Client: The site on this bacterial 5-hydroxyisourate hydrolase mixes leucines and tyrosines with histidines, serines and arginines. How does a nanobody cover the greasy parts while giving the polar groups suitable partners?

The target is: MAGRLTTHVLDTVHGTPASGVAVTLCDQDGNEIASGTTNADGRLDGPILDGDTFLPGRYTLEFGAGDYFRRVGLDLPEPAFLDVVVIAFGIADASSHYHVPLLISPYSYSTYRGS

The starting nanobody is: QVQLQESGGGLVQPGGSLRLSCAASGFTADLFYEMWVRQAPGEGREWVSGIWSETGQKDYADSVKGRFTIARDNVKNTLYLLMDSLKSDDTAVYYCAKLEIFEYGGHDNIFFSWGQGTQVTVSS

Consultant: We can compare each design with the best so far, called the reference. Every structure and outcome here is computed, with no assay behind it. Residues are numbered sequentially along each chain, not by an antibody scheme.

Client: Is the I110V design predicted to improve on the starting reference?

Consultant: Yes, it is an improvement and becomes the reference. This CDR3 residue lies against target H8 and L10, and valine keeps both contacts with one carbon fewer. Binder A61 also gains contact with target Y107, and binder E103 with target G114, so the smaller side chain may let the nanobody settle differently.

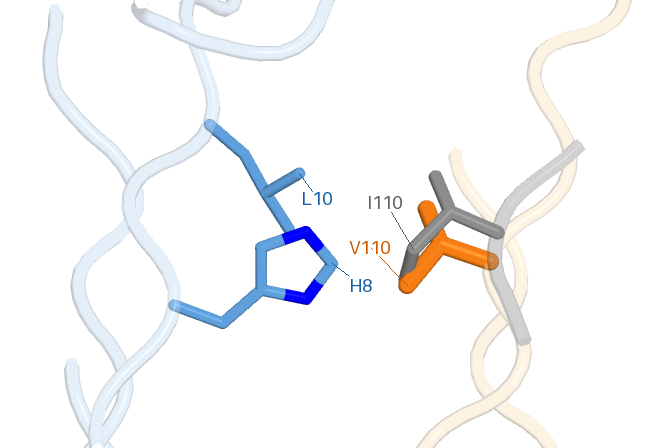
I110V is shown with the old side chain in gray, the new one in orange, and target H8 and L10 in blue. These views use one predicted model apiece and draw its polar contacts as dashes; only those that persist from model to model count as bonds in the text.

Client: Does F112Q do anything to predicted binding?

Consultant: Yes, it weakens it greatly. In the reference, this CDR3 phenylalanine rests on target L10, G15 and T16. With glutamine, no reliable complex is predicted. A polar amide may be poorly suited to that partly hydrophobic patch.

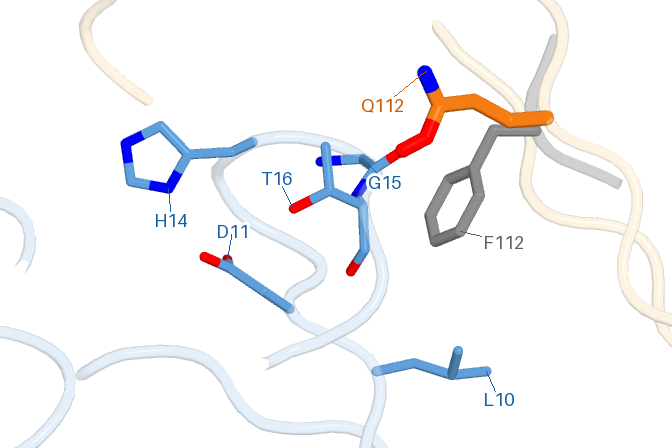
F112Q is shown with target L10, D11, H14, G15 and T16.

Client: How is predicted binding affected by W52L with F112A?

Consultant: Positively, and both are carried forward. W52 in CDR2 lies against target L103, S110 and Y112, which leucine only grazes, while A112 keeps just a light touch on target G15. Elsewhere, binder W47 reaches target T12, binder E54 hydrogen-bonds to the target R113 backbone, and binder L99 trades target L10 and L103 for G15. Removing bulk may allow a better overall fit, but neither substitution can take the credit alone.

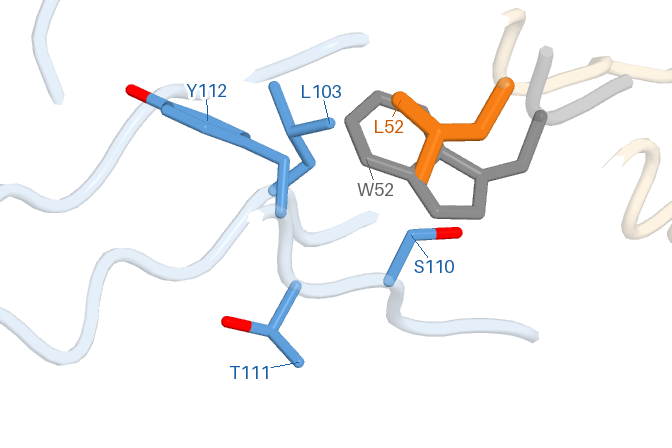
W52L is shown with target L103, S110, T111 and Y112.

Client: Is E54I expected to beat that new reference?

Consultant: Yes, and it is kept. This CDR2 position gives up its hydrogen bond to the target R113 backbone but stays against target Y112, whose ring plausibly suits a hydrocarbon better than a carboxylate. Binder H107 also gains a hydrogen bond to target R43, although other CDR3 contacts with target Y112 and G114 are lost.

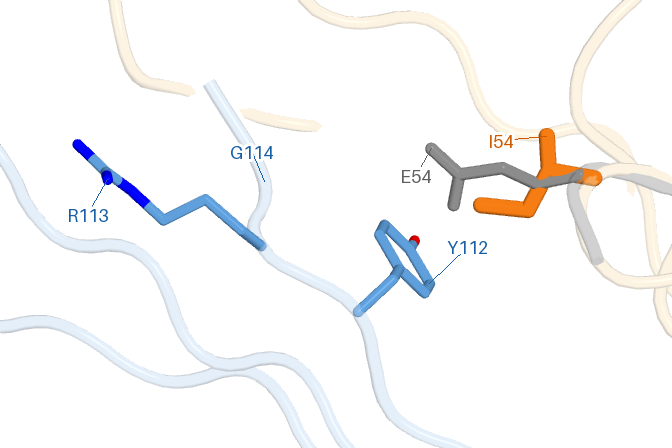
E54I is shown with target Y112, R113 and G114.

Client: Does D108S change modelled binding at all?

Consultant: Yes, it weakens it greatly. D108 in CDR3 hydrogen-bonds to target H8 and H99, and holds target R43 through both a salt bridge and a backbone hydrogen bond. Serine keeps those hydrogen bonds but cannot form the salt bridge, and binder H107 loses its bond to R43 too. That suggests the negative charge matters here.

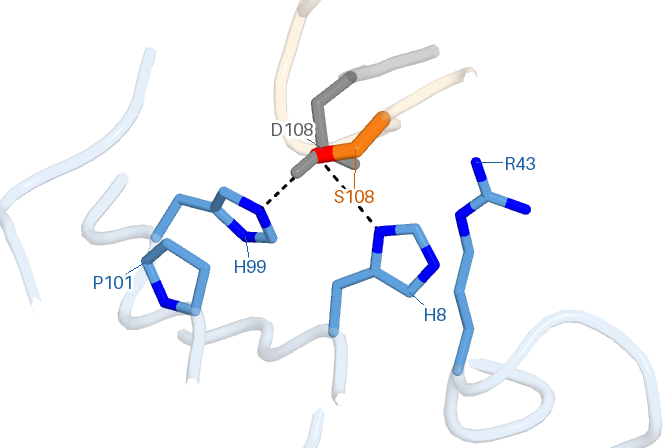
D108S is shown with target H8, R43, H99 and P101.

Client: How do I54Y and E103Y together affect predicted binding?

Consultant: Negatively, so the reference stands. Binder I54 touches target Y112, whereas Y54 finds no stable partner. In CDR3, E103 hydrogen-bonds to target S115, the last residue of the chain; Y103 instead lies against target Y112 and G114 and bonds to the R113 backbone. The new contacts apparently fail to repay the losses, though either substitution could be responsible.

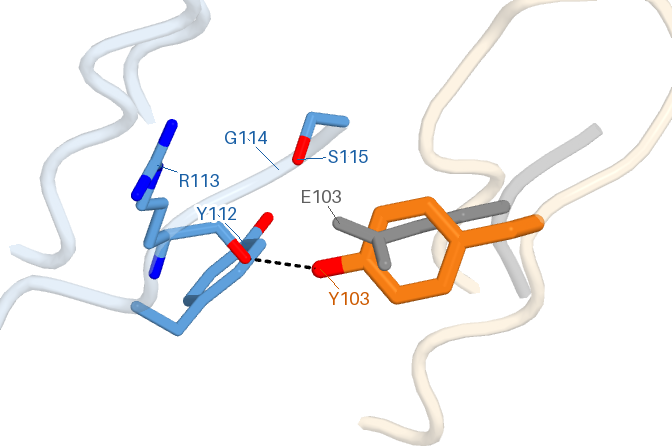
E103Y is shown with target Y112, R113, G114 and S115.

Client: Is I101H with D108Q a predicted improvement?

Consultant: No, it is a large step backward, with no dependable binding arrangement. I101 in CDR3 only brushes target Y112, while D108 engages target H8, R43 and H99. Glutamine removes the charge, as serine does, which could explain the result, but the new histidine may contribute.

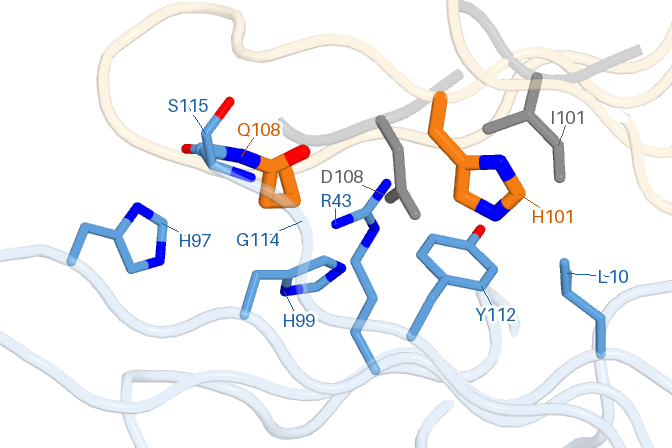
D108Q and I101H are shown with target residues including L10, R43, H99 and Y112.

Client: Do G106D and H107D together do anything to computed binding?

Consultant: Yes, they weaken it. In CDR3, G106 hardly meets the target, whereas D106 forms a salt bridge with target R4 and hydrogen-bonds to target H97. D107 replaces histidine's hydrogen bond and packing against target R43 with a salt bridge, and binder D108 loses its packing on target H99. The added bridges look favorable, but three consecutive aspartates may repel one another and be costly to strip of water.

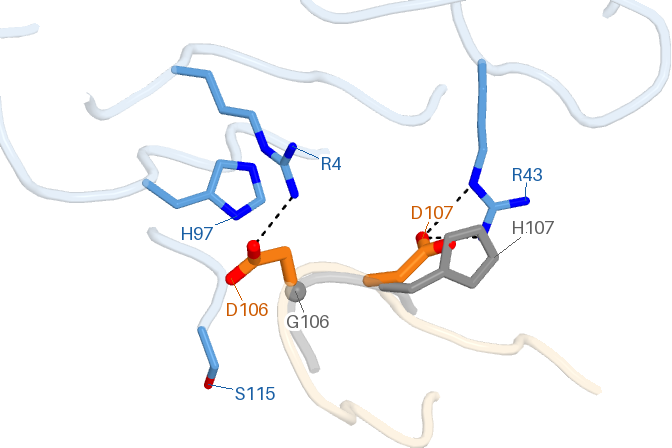
G106D and H107D are shown with target R4, R43, H97 and S115.

Client: How is expected binding affected by Y33W with E103D?

Consultant: Very negatively, and the nanobody can no longer be placed with confidence. Y33 in CDR1 normally sits against target T12 and L103, where tryptophan may be too bulky. Aspartate is shorter than glutamate and may not reach target S115. This pair cannot separate those possibilities.

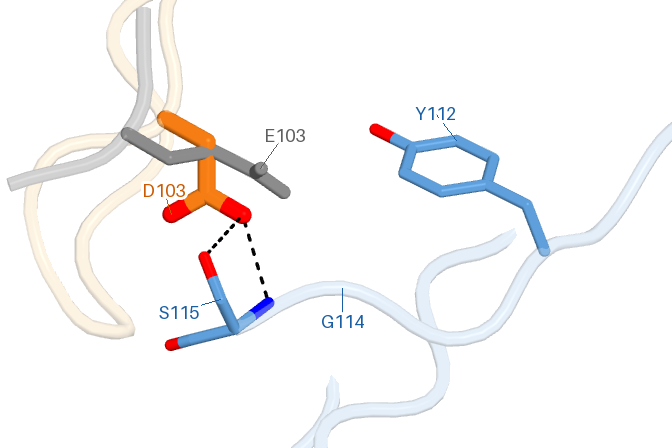
E103D is shown with target Y112, G114 and S115.

Client: Is L99I predicted to do better than the reference?

Consultant: No, it is a step backward. This CDR3 leucine touches target G15. Isoleucine keeps that contact and adds target T12, and binder A112 also settles against G15. The contacts don't explain the decline, though branching nearer the backbone might strain the loop.

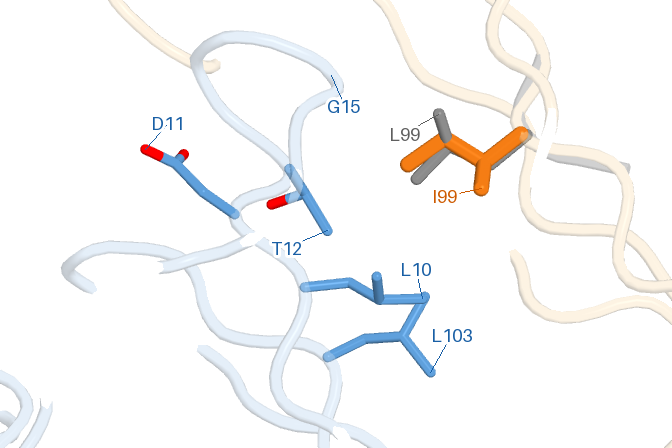
L99I is shown with target L10, D11, T12, G15 and L103.

Client: Does Y33L make any difference to predicted binding?

Consultant: Yes, it weakens it sharply, leaving no trustworthy model of the complex. Leucine is hydrophobic but lacks tyrosine's flat ring, reach and hydroxyl. The surface at target T12 and L103 seems to need a particular shape as well as a greasy partner.

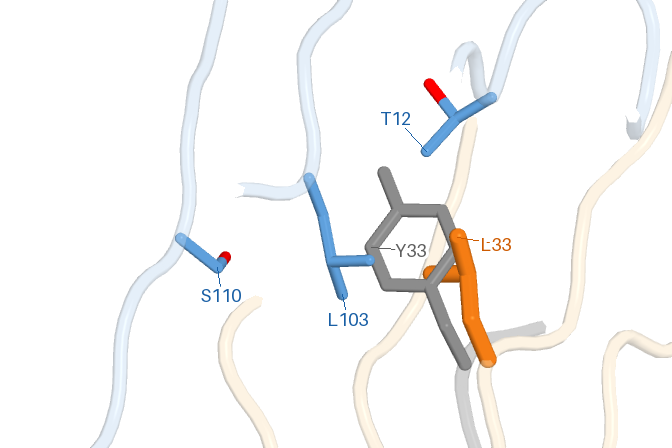
Y33L is shown with target T12, L103 and S110.

Client: How does modelled binding respond to I101L with E103T?

Consultant: Very badly, and no convincing pose emerges. Leucine reshapes a side chain that only skims target Y112, while threonine lacks the length and charge glutamate brings to target S115. Losing the S115 hydrogen bonds is a plausible cause, but neither substitution is tested alone.

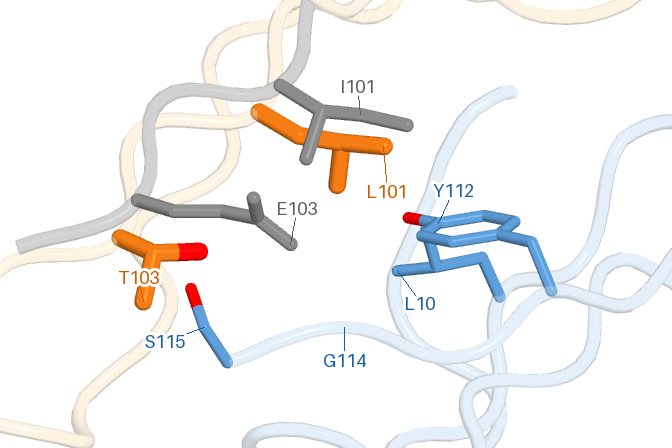
E103T and I101L are shown with target L10, Y112, G114 and S115.

Client: Is H107G expected to improve on the reference?

Consultant: No, it is a setback. Histidine lies against target R43 and hydrogen-bonds to it, whereas glycine makes only glancing contact with target S115. Removing the side chain probably costs that support and may also loosen the loop.

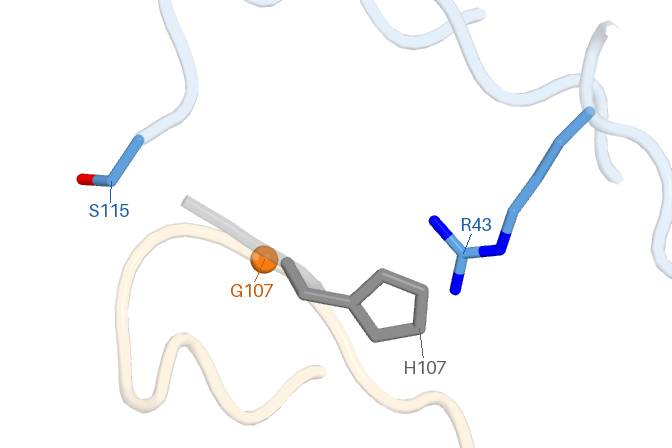
H107G is shown with target R43 and S115.

Client: Does G105S alter predicted binding at all?

Consultant: Yes, it weakens it. This CDR3 glycine has no lasting target contact, and serine merely grazes target R4 and S115, while binder E103 gains contact with target G114. Those changes offer no clear cause; glycine may permit a backbone turn that serine resists.

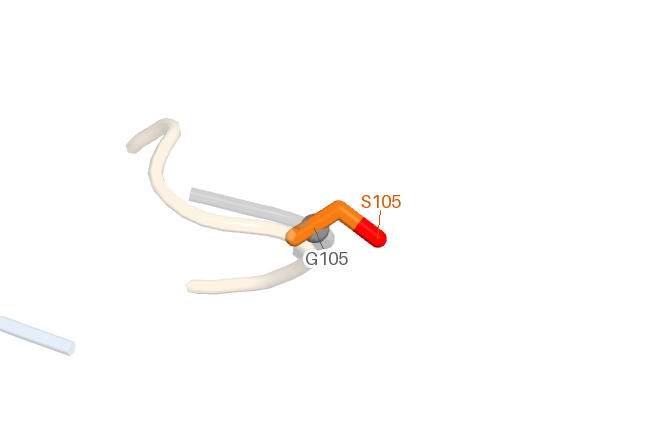
G105S is shown with no target residue close enough to draw.

Client: How is computed binding affected by L52H?

Consultant: Very negatively, with the bound arrangement left uncertain. Binder L52 only lightly touches target S110 and Y112, so there is little direct contact to lose. Since both tryptophan and leucine allow a modelled complex, histidine may be too polar for this spot.

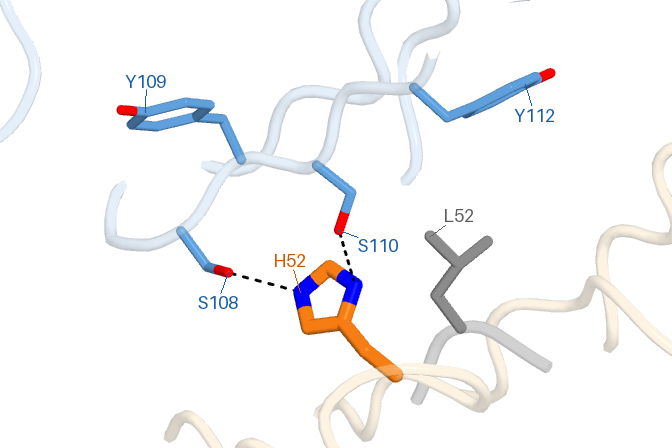
L52H is shown with target S108, Y109, S110 and Y112.

Client: Is H107Q with D108H predicted to be an advance?

Consultant: No, it falls far behind. Binder Q107 loses histidine's hold on target R43 and finds no steady replacement. Binder H108 retains the backbone bond to R43 and the contacts with target H99, but loses target H8 and the salt bridge. Both substitutions loosen the grip on R43, which probably contributes.

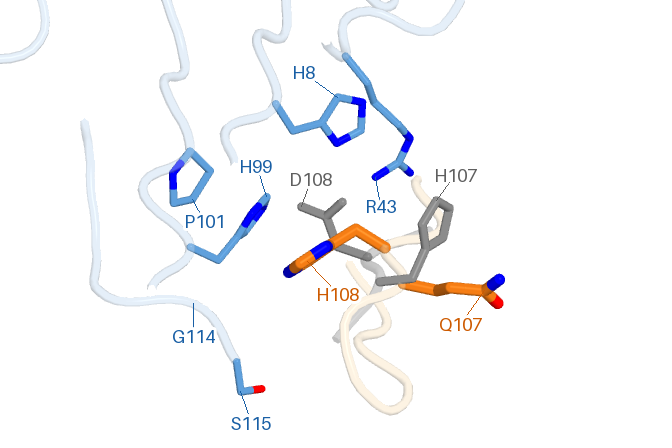
D108H and H107Q are shown with target residues including H8, R43 and H99.

Client: Does M35S with H107G do anything to expected binding?

Consultant: Yes, it weakens it. M35 in CDR1 rests on target T12, which the shorter serine scarcely reaches. G107 again gives up target R43, and binder D108 loses its packing against target H99. H107G is unfavorable by itself, so the effect of M35S remains unclear.

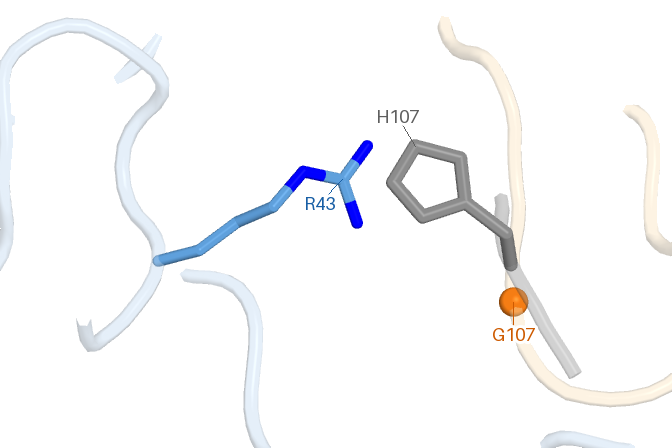
H107G is shown with target R43.

Client: Which design comes out best overall?

Consultant: The one carrying W52L, E54I, I110V and F112A. It ranks far above the start, and its interface is predicted with confidence.

Its sequence is: QVQLQESGGGLVQPGGSLRLSCAASGFTADLFYEMWVRQAPGEGREWVSGILSITGQKDYADSVKGRFTIARDNVKNTLYLLMDSLKSDDTAVYYCAKLEIFEYGGHDNVFASWGQGTQVTVSS

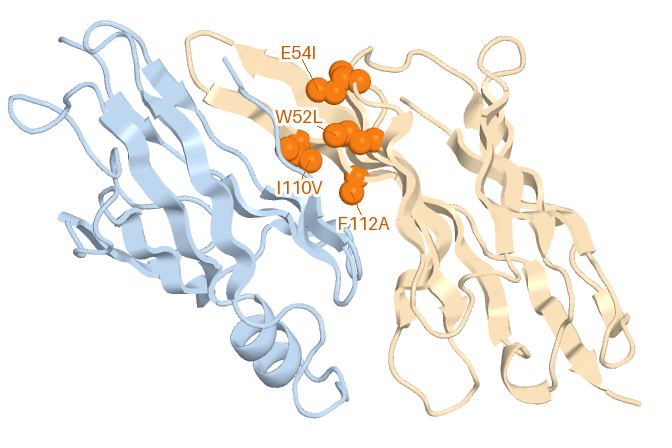
The final complex is shown with the target in pale blue, the binder in pale orange, and the side chains that differ from the start as orange spheres.

Client: What does this target want from a binder?

Consultant: The predictions favor a polar anchor in CDR3: aspartate at 108 for target H8, R43 and H99, supported by histidine at 107. Glutamate at 103 appears to suit target S115, though that evidence comes only from paired substitutions.

For packing, they favor tyrosine at binder 33 against target T12 and L103, isoleucine at 54 against target Y112, and valine at 110 against target L10. Leucine at binder 99, glycine at 105, and the combination of leucine at 52 with alanine at 112 are also preferred, despite modest or no direct contact.

They disfavor removing the charge at binder 108, crowding more acids beside it, swapping the ring at 33 for leucine, or introducing polar histidine at 52 or glutamine at 112. Extra contacts alone do not ensure better predicted binding here; side chains seem to need the size and chemistry that fit their surroundings.